Student: The target is a DUF4224 domain-containing protein, with this sequence: MYLTAEQLSELTGLRPNQRAAIRRWLASRGWVFTTSATGFPQVLTRYHDARMMGQIAASQEQAAEIEPNYGAFAK

The starting antibody Fv, numbered sequentially along each chain, is: VH: EVQLQQSGTVLARPGASVKMSCKASGYTFTLYAIHWVKQRPGQGLEWIGTIGPLSGSTSYNQKFKGKAKLTAVTSASTAYMEVSSLTNEDSAVYYCTRGSYSYDIGLEYWGQGTSVTVSS VL: DVLMTQTPLSLPVSLGDQASISCRSSQSLLHSNGNNLFEWYLQKPGQSPKLLIYKVSNRASGVPDRFSGSGSGTDFTLKISRVEAEDLGVYYCFQRYYGFTFGGGTKLEIK

Modelled complex:
Amino acid sequence: MYLTAEQLSELTGLRPNQRAAIRRWLASRGWVFTTSATGFPQVLTRYHDARMMGQIAASQEQAAEIEPNYGAFAK
Amino acid sequence: EVQLQQSGTVLARPGASVKMSCKASGYTFTLYAIHWVKQRPGQGLEWIGTIGPLSGSTSYNQKFKGKAKLTAVTSASTAYMEVSSLTNEDSAVYYCTRGSYSYDIGLEYWGQGTSVTVSS
Amino acid sequence: DVLMTQTPLSLPVSLGDQASISCRSSQSLLHSNGNNLFEWYLQKPGQSPKLLIYKVSNRASGVPDRFSGSGSGTDFTLKISRVEAEDLGVYYCFQRYYGFTFGGGTKLEIK
């Protein structure tokens, strides 16, 4: 499952349709995500929880990497 | 403004349990983890555990597994910690704390603490 | 588990002195991206802890520039260039890479 547009809006403080701004916000903070064919950022809910619980270090920089790596959840 | 309001002082007997609360306001509760920290009188800080924002998943310091239980009620924006089988070693101030919007920054917001005194 | 060892346990100073507090981790906190998930917290008497420094050397919002953090891997240092009365309290180092571990604390106090 991916975070909803509303959950991404709450996380970032951006409007749900600000796809490029949300992607920049995520990338600048080292979040792992993929992008849909229409440009919507896709952040797995399991990844979000693991990151917020400190199970995935933010130093695993993903600014240049768009696709989530399930290995990042295994730390 | 982010605030974490903790429940009041607890006086308890050995062997009892205590359940304390941490009410969050000023942000979307489910989007940020809540950590719990113990401090005995005149001593340092110990991390107890963390509760995950969306799933309610928990992660514990091994020392506190079976001693502390973390839960949350998302509709009330409130995290709870129950400490069981109380002994004198459980007498402490317990803090809840929230991480930042970026995990890189750390424990930016702290509650005022809940004092627990266990006496026979 | 990662152990965090602070020295000294107590640091008496005169106002205006430089102070230096050390923290050593039992394991390297350096990840492949070069970042250390290492922080300093200050707890003033009767208050909750307050974030002071994150990622080794970055001052949190509102922290004066007389505070500086340095180090990498296993050895970390907090320096206060000119101690003021408001700086007195207990300083804790903290790591977030292998679970979560505080150091034992260093009490900064007046001679």

Tutor: Every structure and binding outcome here comes from prediction rather than measurement.

Student: What happens with heavy-chain S59V in CDR-H2 plus light-chain L37M in CDR-L1?

Tutor: Predicted affinity is essentially unchanged. Neither this design nor the starting one settles into a reliable pose, so there are no contacts to interpret. The starting design remains the current lead.

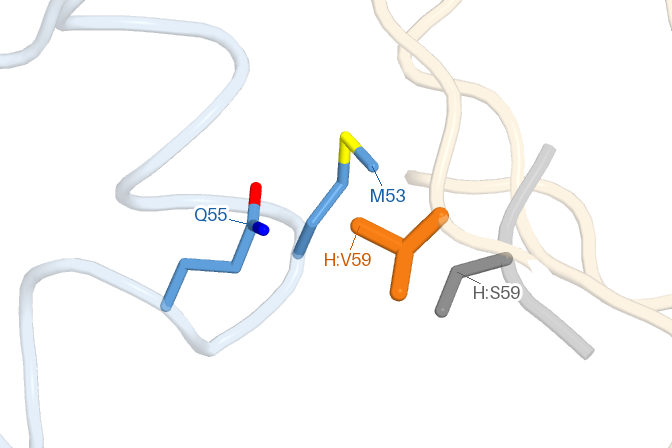
Heavy-chain S59V is shown near target M53 and Q55, with the old side chain gray, the new one orange and target residues blue. The close-ups each come from a single predicted structure, whose polar contacts are dashed; the description keeps to bonds found in a majority of the models.

Student: What about heavy-chain H35F, in CDR-H1?

Tutor: It outperforms the starting design in silico and becomes the current lead. A credible pose now appears, with heavy-chain F35 against target M53. Replacing a polar imidazole with a nonpolar ring plausibly gives that methionine a better surface to rest on.

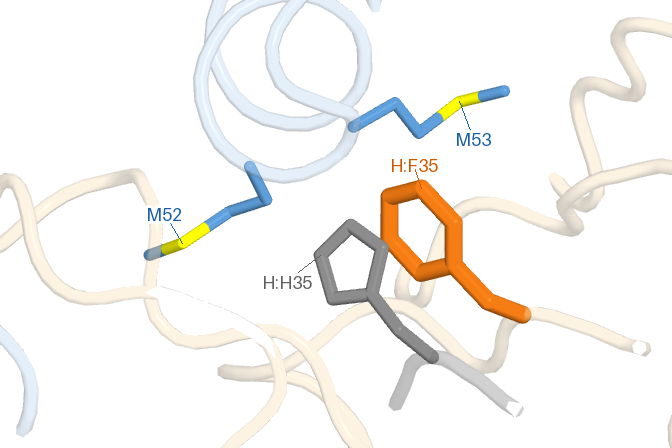
Heavy-chain H35F is shown with target M52 and M53.

Student: And heavy-chain S102D, in CDR-H3?

Tutor: This is expected to enhance affinity, and it is carried forward. The serine lies against target W31 and M52, whereas the aspartate meets target R51 and forms a salt bridge. That charge pairing is a likely reason, although the pose also shifts. Heavy-chain L54 gains contact with target L3, and heavy-chain S55 with target T45 and R46. Meanwhile heavy-chain A33, F35 and Y101 lose their packing against target M52, M53 and G54, respectively.

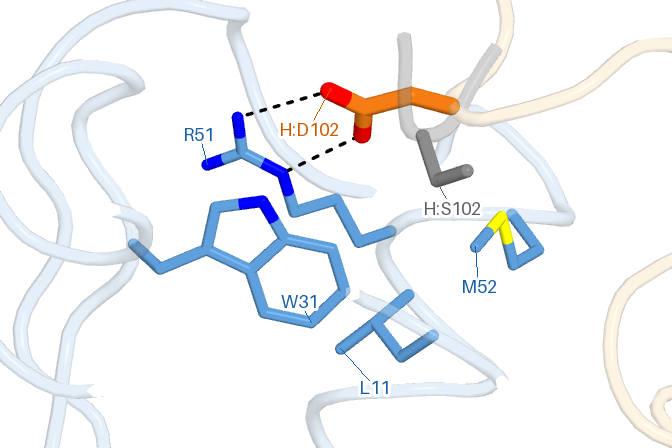
Heavy-chain S102D is shown with target L11, W31, R51 and M52.

Student: How does heavy-chain S57M in CDR-H2 fare together with light-chain F100L in CDR-L3?

Tutor: Predicted affinity rises, and both mutations join the current lead. Heavy-chain S57 only grazes target D49 and M53, but the long, flexible methionine lies across target R46, D49, A50, M53 and Q55. Heavy-chain A33 also regains target M52. On the light chain, F100 brushes target M53 while L100 has no lasting contact. The methionine looks like the larger contributor, but the two mutations arrive together, so the credit is uncertain.

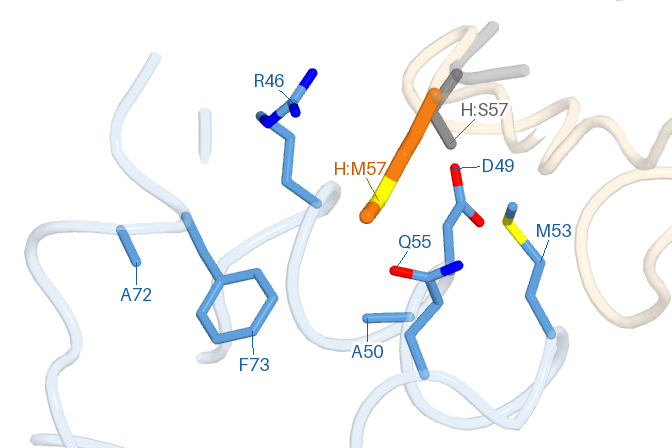
Heavy-chain S57M is shown with target R46, D49, A50, M53, Q55, A72 and F73.

Student: What does heavy-chain T30R do in CDR-H1?

Tutor: The predicted effect is negative, so it is dropped. The threonine lightly touches target E10, H48 and D49, while the arginine packs against target Q7 and forms a salt bridge with target E10. Those contacts look attractive and do not explain the result. Perhaps restraining and desolvating a long charged side chain costs more than the bridge returns.

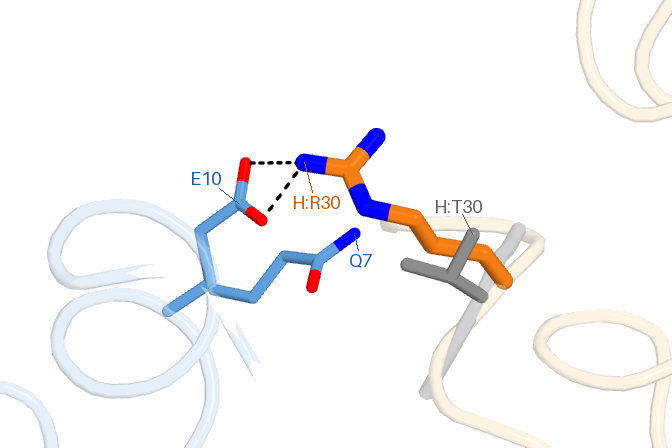
Heavy-chain T30R is shown with target Q7 and E10.

Student: And light-chain R96N, in CDR-L3?

Tutor: It underperforms the current lead in silico by a wide margin. The arginine has no persistent target contact, and the asparagine only skims target G54. Heavy-chain Y101 loses its hydrogen bond to the backbone of target L11, but the contacts hardly account for so large an effect. Light-chain R96 may support the neighboring loops, and it stays.

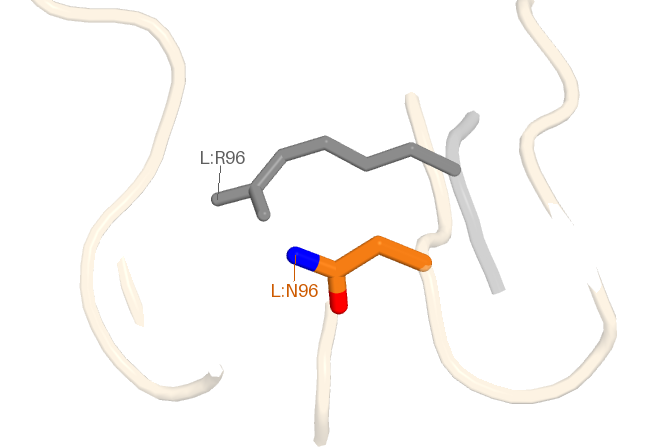
Light-chain R96N is shown with no target residue close enough to be drawn.

Student: What comes of heavy-chain S55L, in CDR-H2?

Tutor: Predicted affinity falls, and the serine is kept. It hydrogen-bonds to target D49 through both its backbone and its side chain. Leucine keeps the backbone bond and the packing on target T45 and R46, but sets a hydrocarbon against the aspartate in place of a hydroxyl, probably a poor trade. The pose shifts too. Heavy-chain T28 gains a hydrogen bond to target E10, while heavy-chain L54, M57 and Y101 lose interactions with target L3, A50 and L11, respectively.

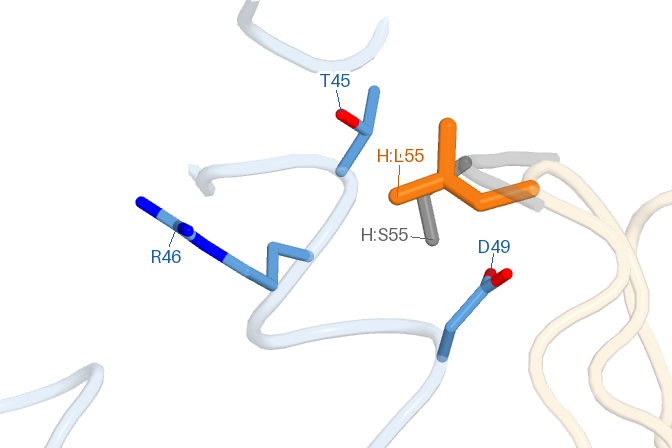
Heavy-chain S55L is shown with target T45, R46 and D49.

Student: How about light-chain Y98N, in CDR-L3?

Tutor: The predicted effect is neutral, and the current lead stands. Neither side chain stays in contact with the target, which fits the lack of change.

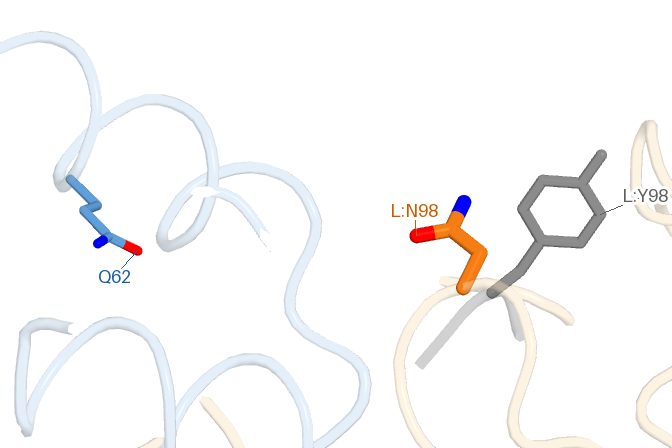
Light-chain Y98N is shown with target Q62.

Student: What happens with heavy-chain Y101H, in CDR-H3?

Tutor: It performs on a par with the current lead in silico and is not adopted. Like tyrosine, histidine hydrogen-bonds to the backbone of target L11 and packs against target L11 and W25. It loses target M52, while heavy-chain D102 picks up packing and a hydrogen bond with target W31. Either polar aromatic ring seems able to serve here.

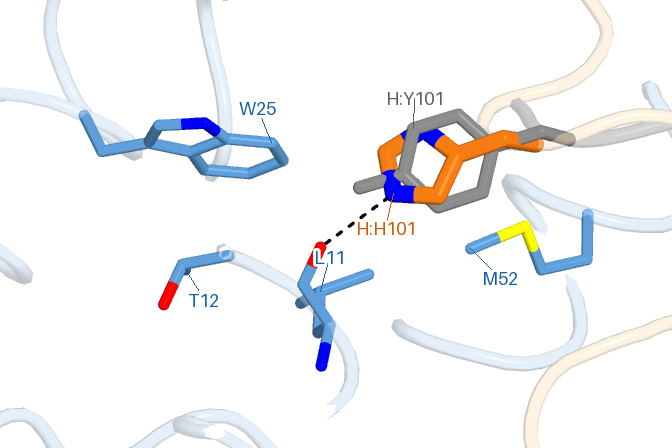
Heavy-chain Y101H is shown with target L11, T12, W25 and M52.

Student: And heavy-chain S59Q, in CDR-H2?

Tutor: Predicted affinity holds about level, so the serine remains. Its hydrogen bond to target Q55 gives way to faint glutamine contacts with target M53 and Q55. Heavy-chain A33 loses target M52, and heavy-chain Y101 loses its bond to target L11. None of these interactions appears indispensable, which also suggests that the Y101 bond alone cannot explain the light-chain R96N result.

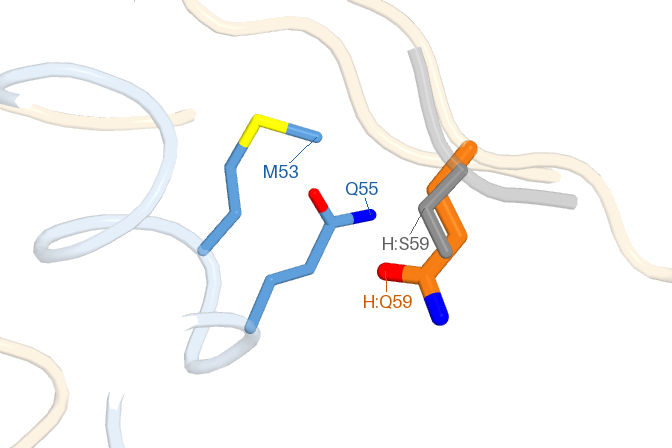
Heavy-chain S59Q is shown with target M53 and Q55.

Student: What if the reversion heavy-chain M57S is combined with light-chain R96N?

Tutor: The pair is expected to reduce affinity sharply, and neither is kept. The methionine's broad footprint shrinks to a serine touching only target M53, and light-chain N96 again skims target G54. In a shifted pose, heavy-chain L54, S55 and Y101 lose interactions with target L3, T45 and L11, though new ones form with target H48, M53 and G54. Since light-chain R96N is heavily penalized by itself, this does not reveal what the methionine is worth.

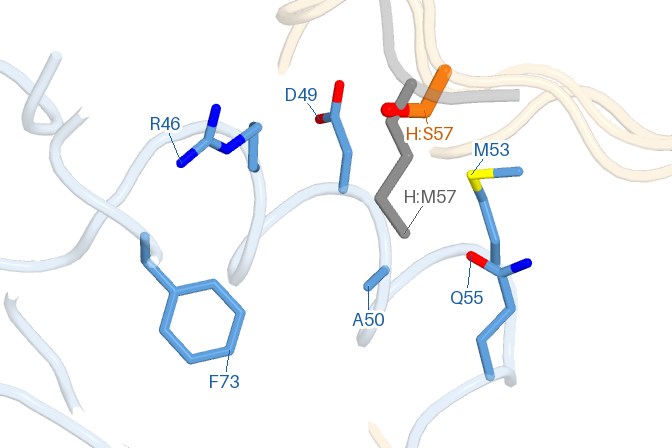
Heavy-chain M57S is shown with target R46, D49, A50, M53, Q55 and F73.

Student: And heavy-chain T30K with light-chain R96N?

Tutor: The predicted effect is strongly negative, leaving the current lead in place. The lysine just reaches target Q7 and H48, without the threonine's light contact with target E10 and D49, and light-chain N96 still grazes target G54. The pose moves. Heavy-chain L31 and Y32 gain contacts, but heavy-chain L54 loses target L3 and its backbone bond to target D49, and heavy-chain S55 loses target T45. Again, light-chain R96N obscures its partner's share.

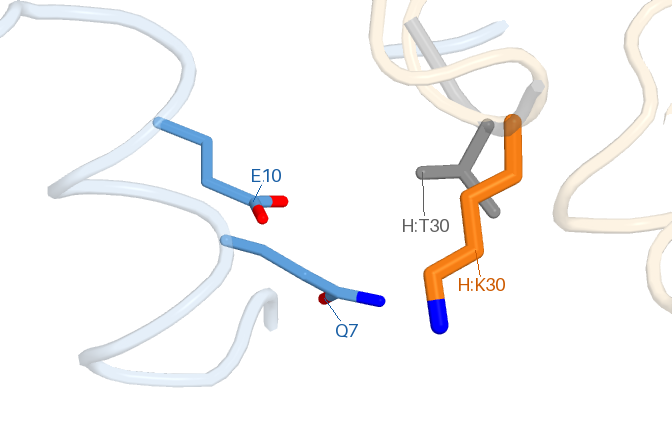
Heavy-chain T30K is shown with target Q7 and E10.

Student: What does light-chain S32K do in CDR-L1?

Tutor: No real change in affinity is expected, and it is set aside. Serine and lysine both make only glancing contact with target E61. An opposite charge nearby does not guarantee a salt bridge, and none forms here.

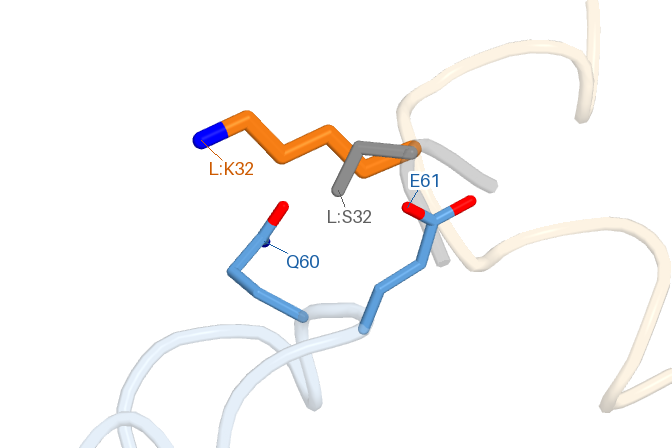
Light-chain S32K is shown with target Q60 and E61.

Student: How does heavy-chain S55I fare?

Tutor: It underperforms in silico, so the serine stays. Isoleucine packs against target T45, R46 and D49 and keeps the backbone bond, but cannot hydrogen-bond to D49 through its side chain. Heavy-chain P53 gains packing on target D49 and M52, and heavy-chain G56 a backbone bond to D49, while heavy-chain A33 loses target M52. Leucine and isoleucine share the missing hydroxyl, which supports the inference that it matters.

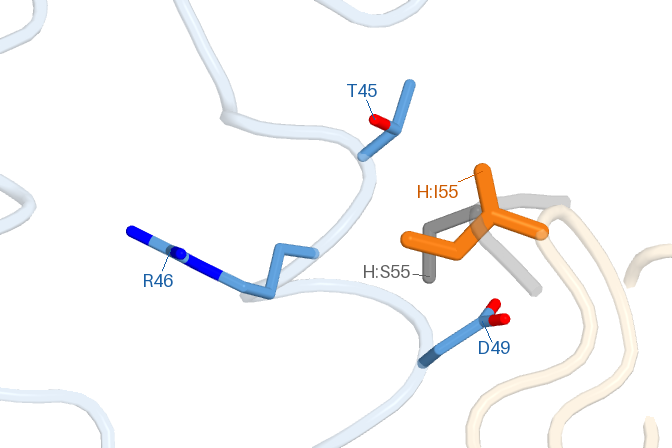
Heavy-chain S55I is shown with target T45, R46 and D49.

Student: What about light-chain Y97R, in CDR-L3?

Tutor: Predicted affinity stays about the same, as does the current lead. Neither residue engages the target consistently. Heavy-chain D102 adds packing on target R51 and heavy-chain A33 loses target M52, with no evident net effect.

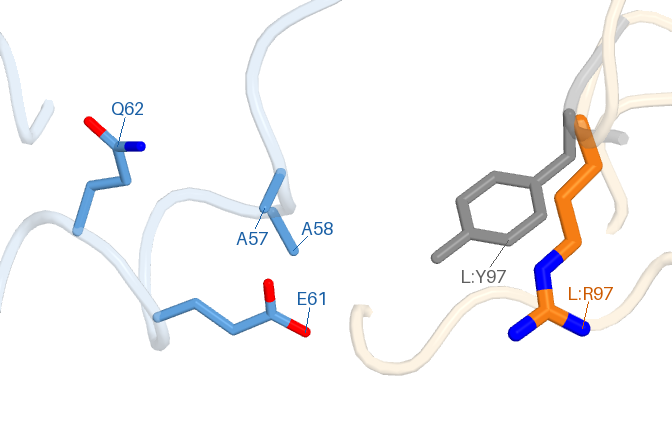
Light-chain Y97R is shown with target A57, A58, E61 and Q62.

Student: And heavy-chain L31Y, in CDR-H1?

Tutor: That is expected to reduce affinity, and the leucine is retained. Leucine rests against target E10 and L11. Tyrosine keeps E10, packs against target Q7 and hydrogen-bonds to its backbone, but gives up L11. The nonpolar contact between the two leucines seems to be worth more than the new polar one.

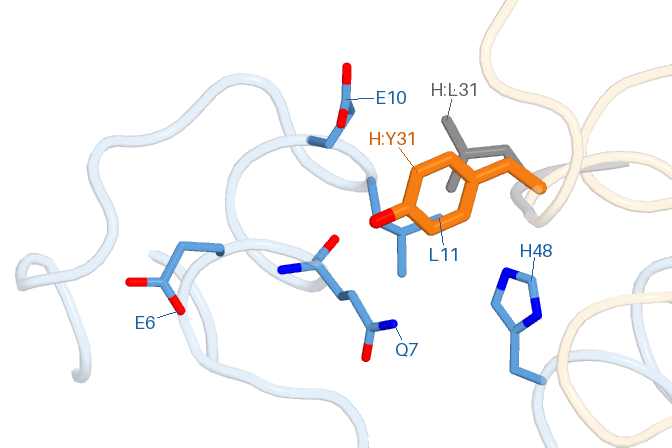
Heavy-chain L31Y is shown with target E6, Q7, E10, L11 and H48.

Student: What happens when heavy-chain T30K is paired with light-chain Y98N?

Tutor: Predicted affinity falls steeply, and both are discarded. Light-chain N98 stays clear of the target, and the lysine only brushes target Q7, H48 and D49. Heavy-chain T28 bonds to target E10, and heavy-chain L31 trades target L11 for Q7 and H48. Heavy-chain L54 and S55 lose target L3 and T45. Because light-chain Y98N alone is neutral, the lysine is the likelier cause, though a joint effect is possible.

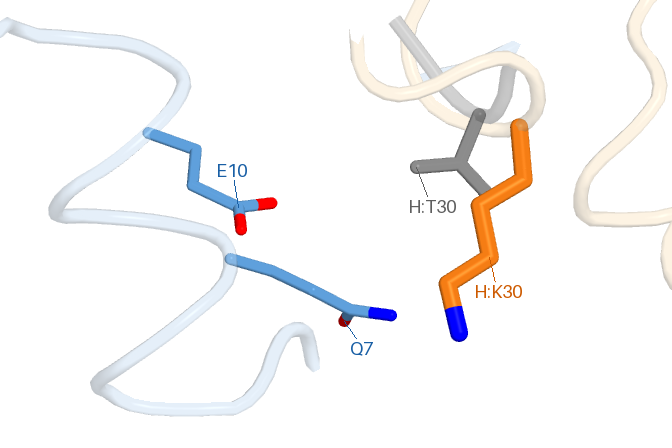
Heavy-chain T30K is shown with target Q7 and E10.

Student: And heavy-chain P53H, in CDR-H2?

Tutor: It roughly matches the current lead in silico and is not taken up. Both residues sit at the fringe of target D49, so the ring swap seems to add little. Heavy-chain A33 loses target M52, again without apparent cost.

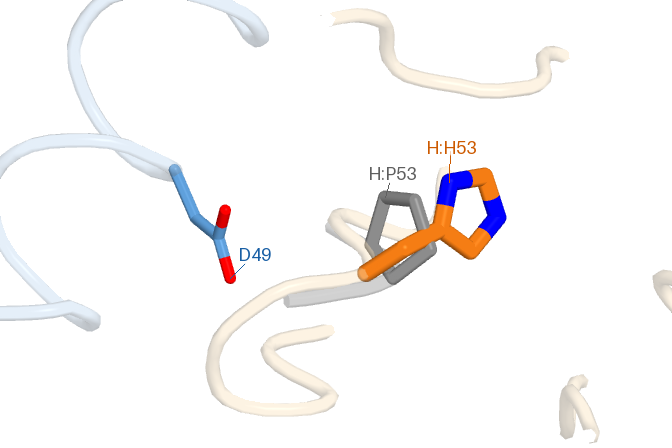
Heavy-chain P53H is shown with target D49.

Student: Which design is best overall?

Tutor: The one carrying heavy-chain H35F, S57M and S102D with light-chain F100L. It far outperforms the starting design in silico, with moderate confidence in its predicted interface. Its sequence is: VH: EVQLQQSGTVLARPGASVKMSCKASGYTFTLYAIFWVKQRPGQGLEWIGTIGPLSGMTSYNQKFKGKAKLTAVTSASTAYMEVSSLTNEDSAVYYCTRGSYDYDIGLEYWGQGTSVTVSS VL: DVLMTQTPLSLPVSLGDQASISCRSSQSLLHSNGNNLFEWYLQKPGQSPKLLIYKVSNRASGVPDRFSGSGSGTDFTLKISRVEAEDLGVYYCFQRYYGLTFGGGTKLEIK

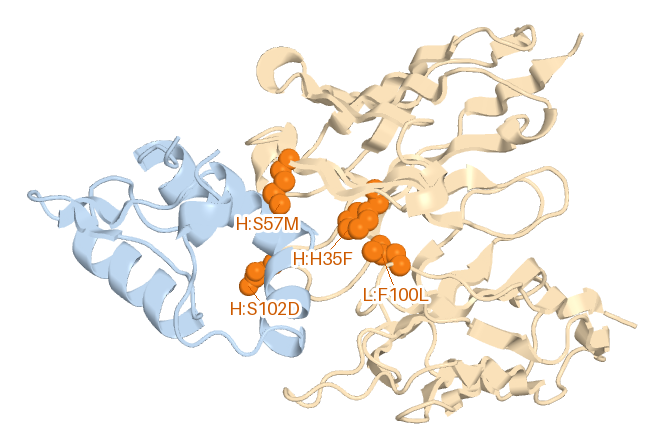
The whole final complex is shown with the target pale blue, the binder pale orange and the side chains that differ from the start as orange spheres.

Student: So what does this target want from a binder?

Tutor: The predictions favor an interface carried by the heavy chain, centered on the target's helical stretch from T45 to M53. In CDR-H2, they favor a small hydroxyl at position 55 for target D49, with heavy-chain L54 covering target L3, T45 and H48. A long nonpolar side chain at heavy-chain 57 probably helps by spanning target R46, A50 and M53.

In CDR-H3, they favor an acid at 102 for target R51 and a hydrogen-bonding aromatic at 101 for target L11 and W25, while heavy-chain Y103 covers target M53 and G54. In CDR-H1, they favor leucine at 31 against target L11, threonine at 30, and phenylalanine at 35, although its direct contact does not survive in the final pose.

They disfavor bulky nonpolar residues at heavy-chain 55, tyrosine at heavy-chain 31, and arginine or probably lysine at heavy-chain 30. Light-chain 32, 97 and 98 tolerate the mutations tried, but the predictions strongly favor keeping light-chain R96, even though it makes no lasting contact with the target.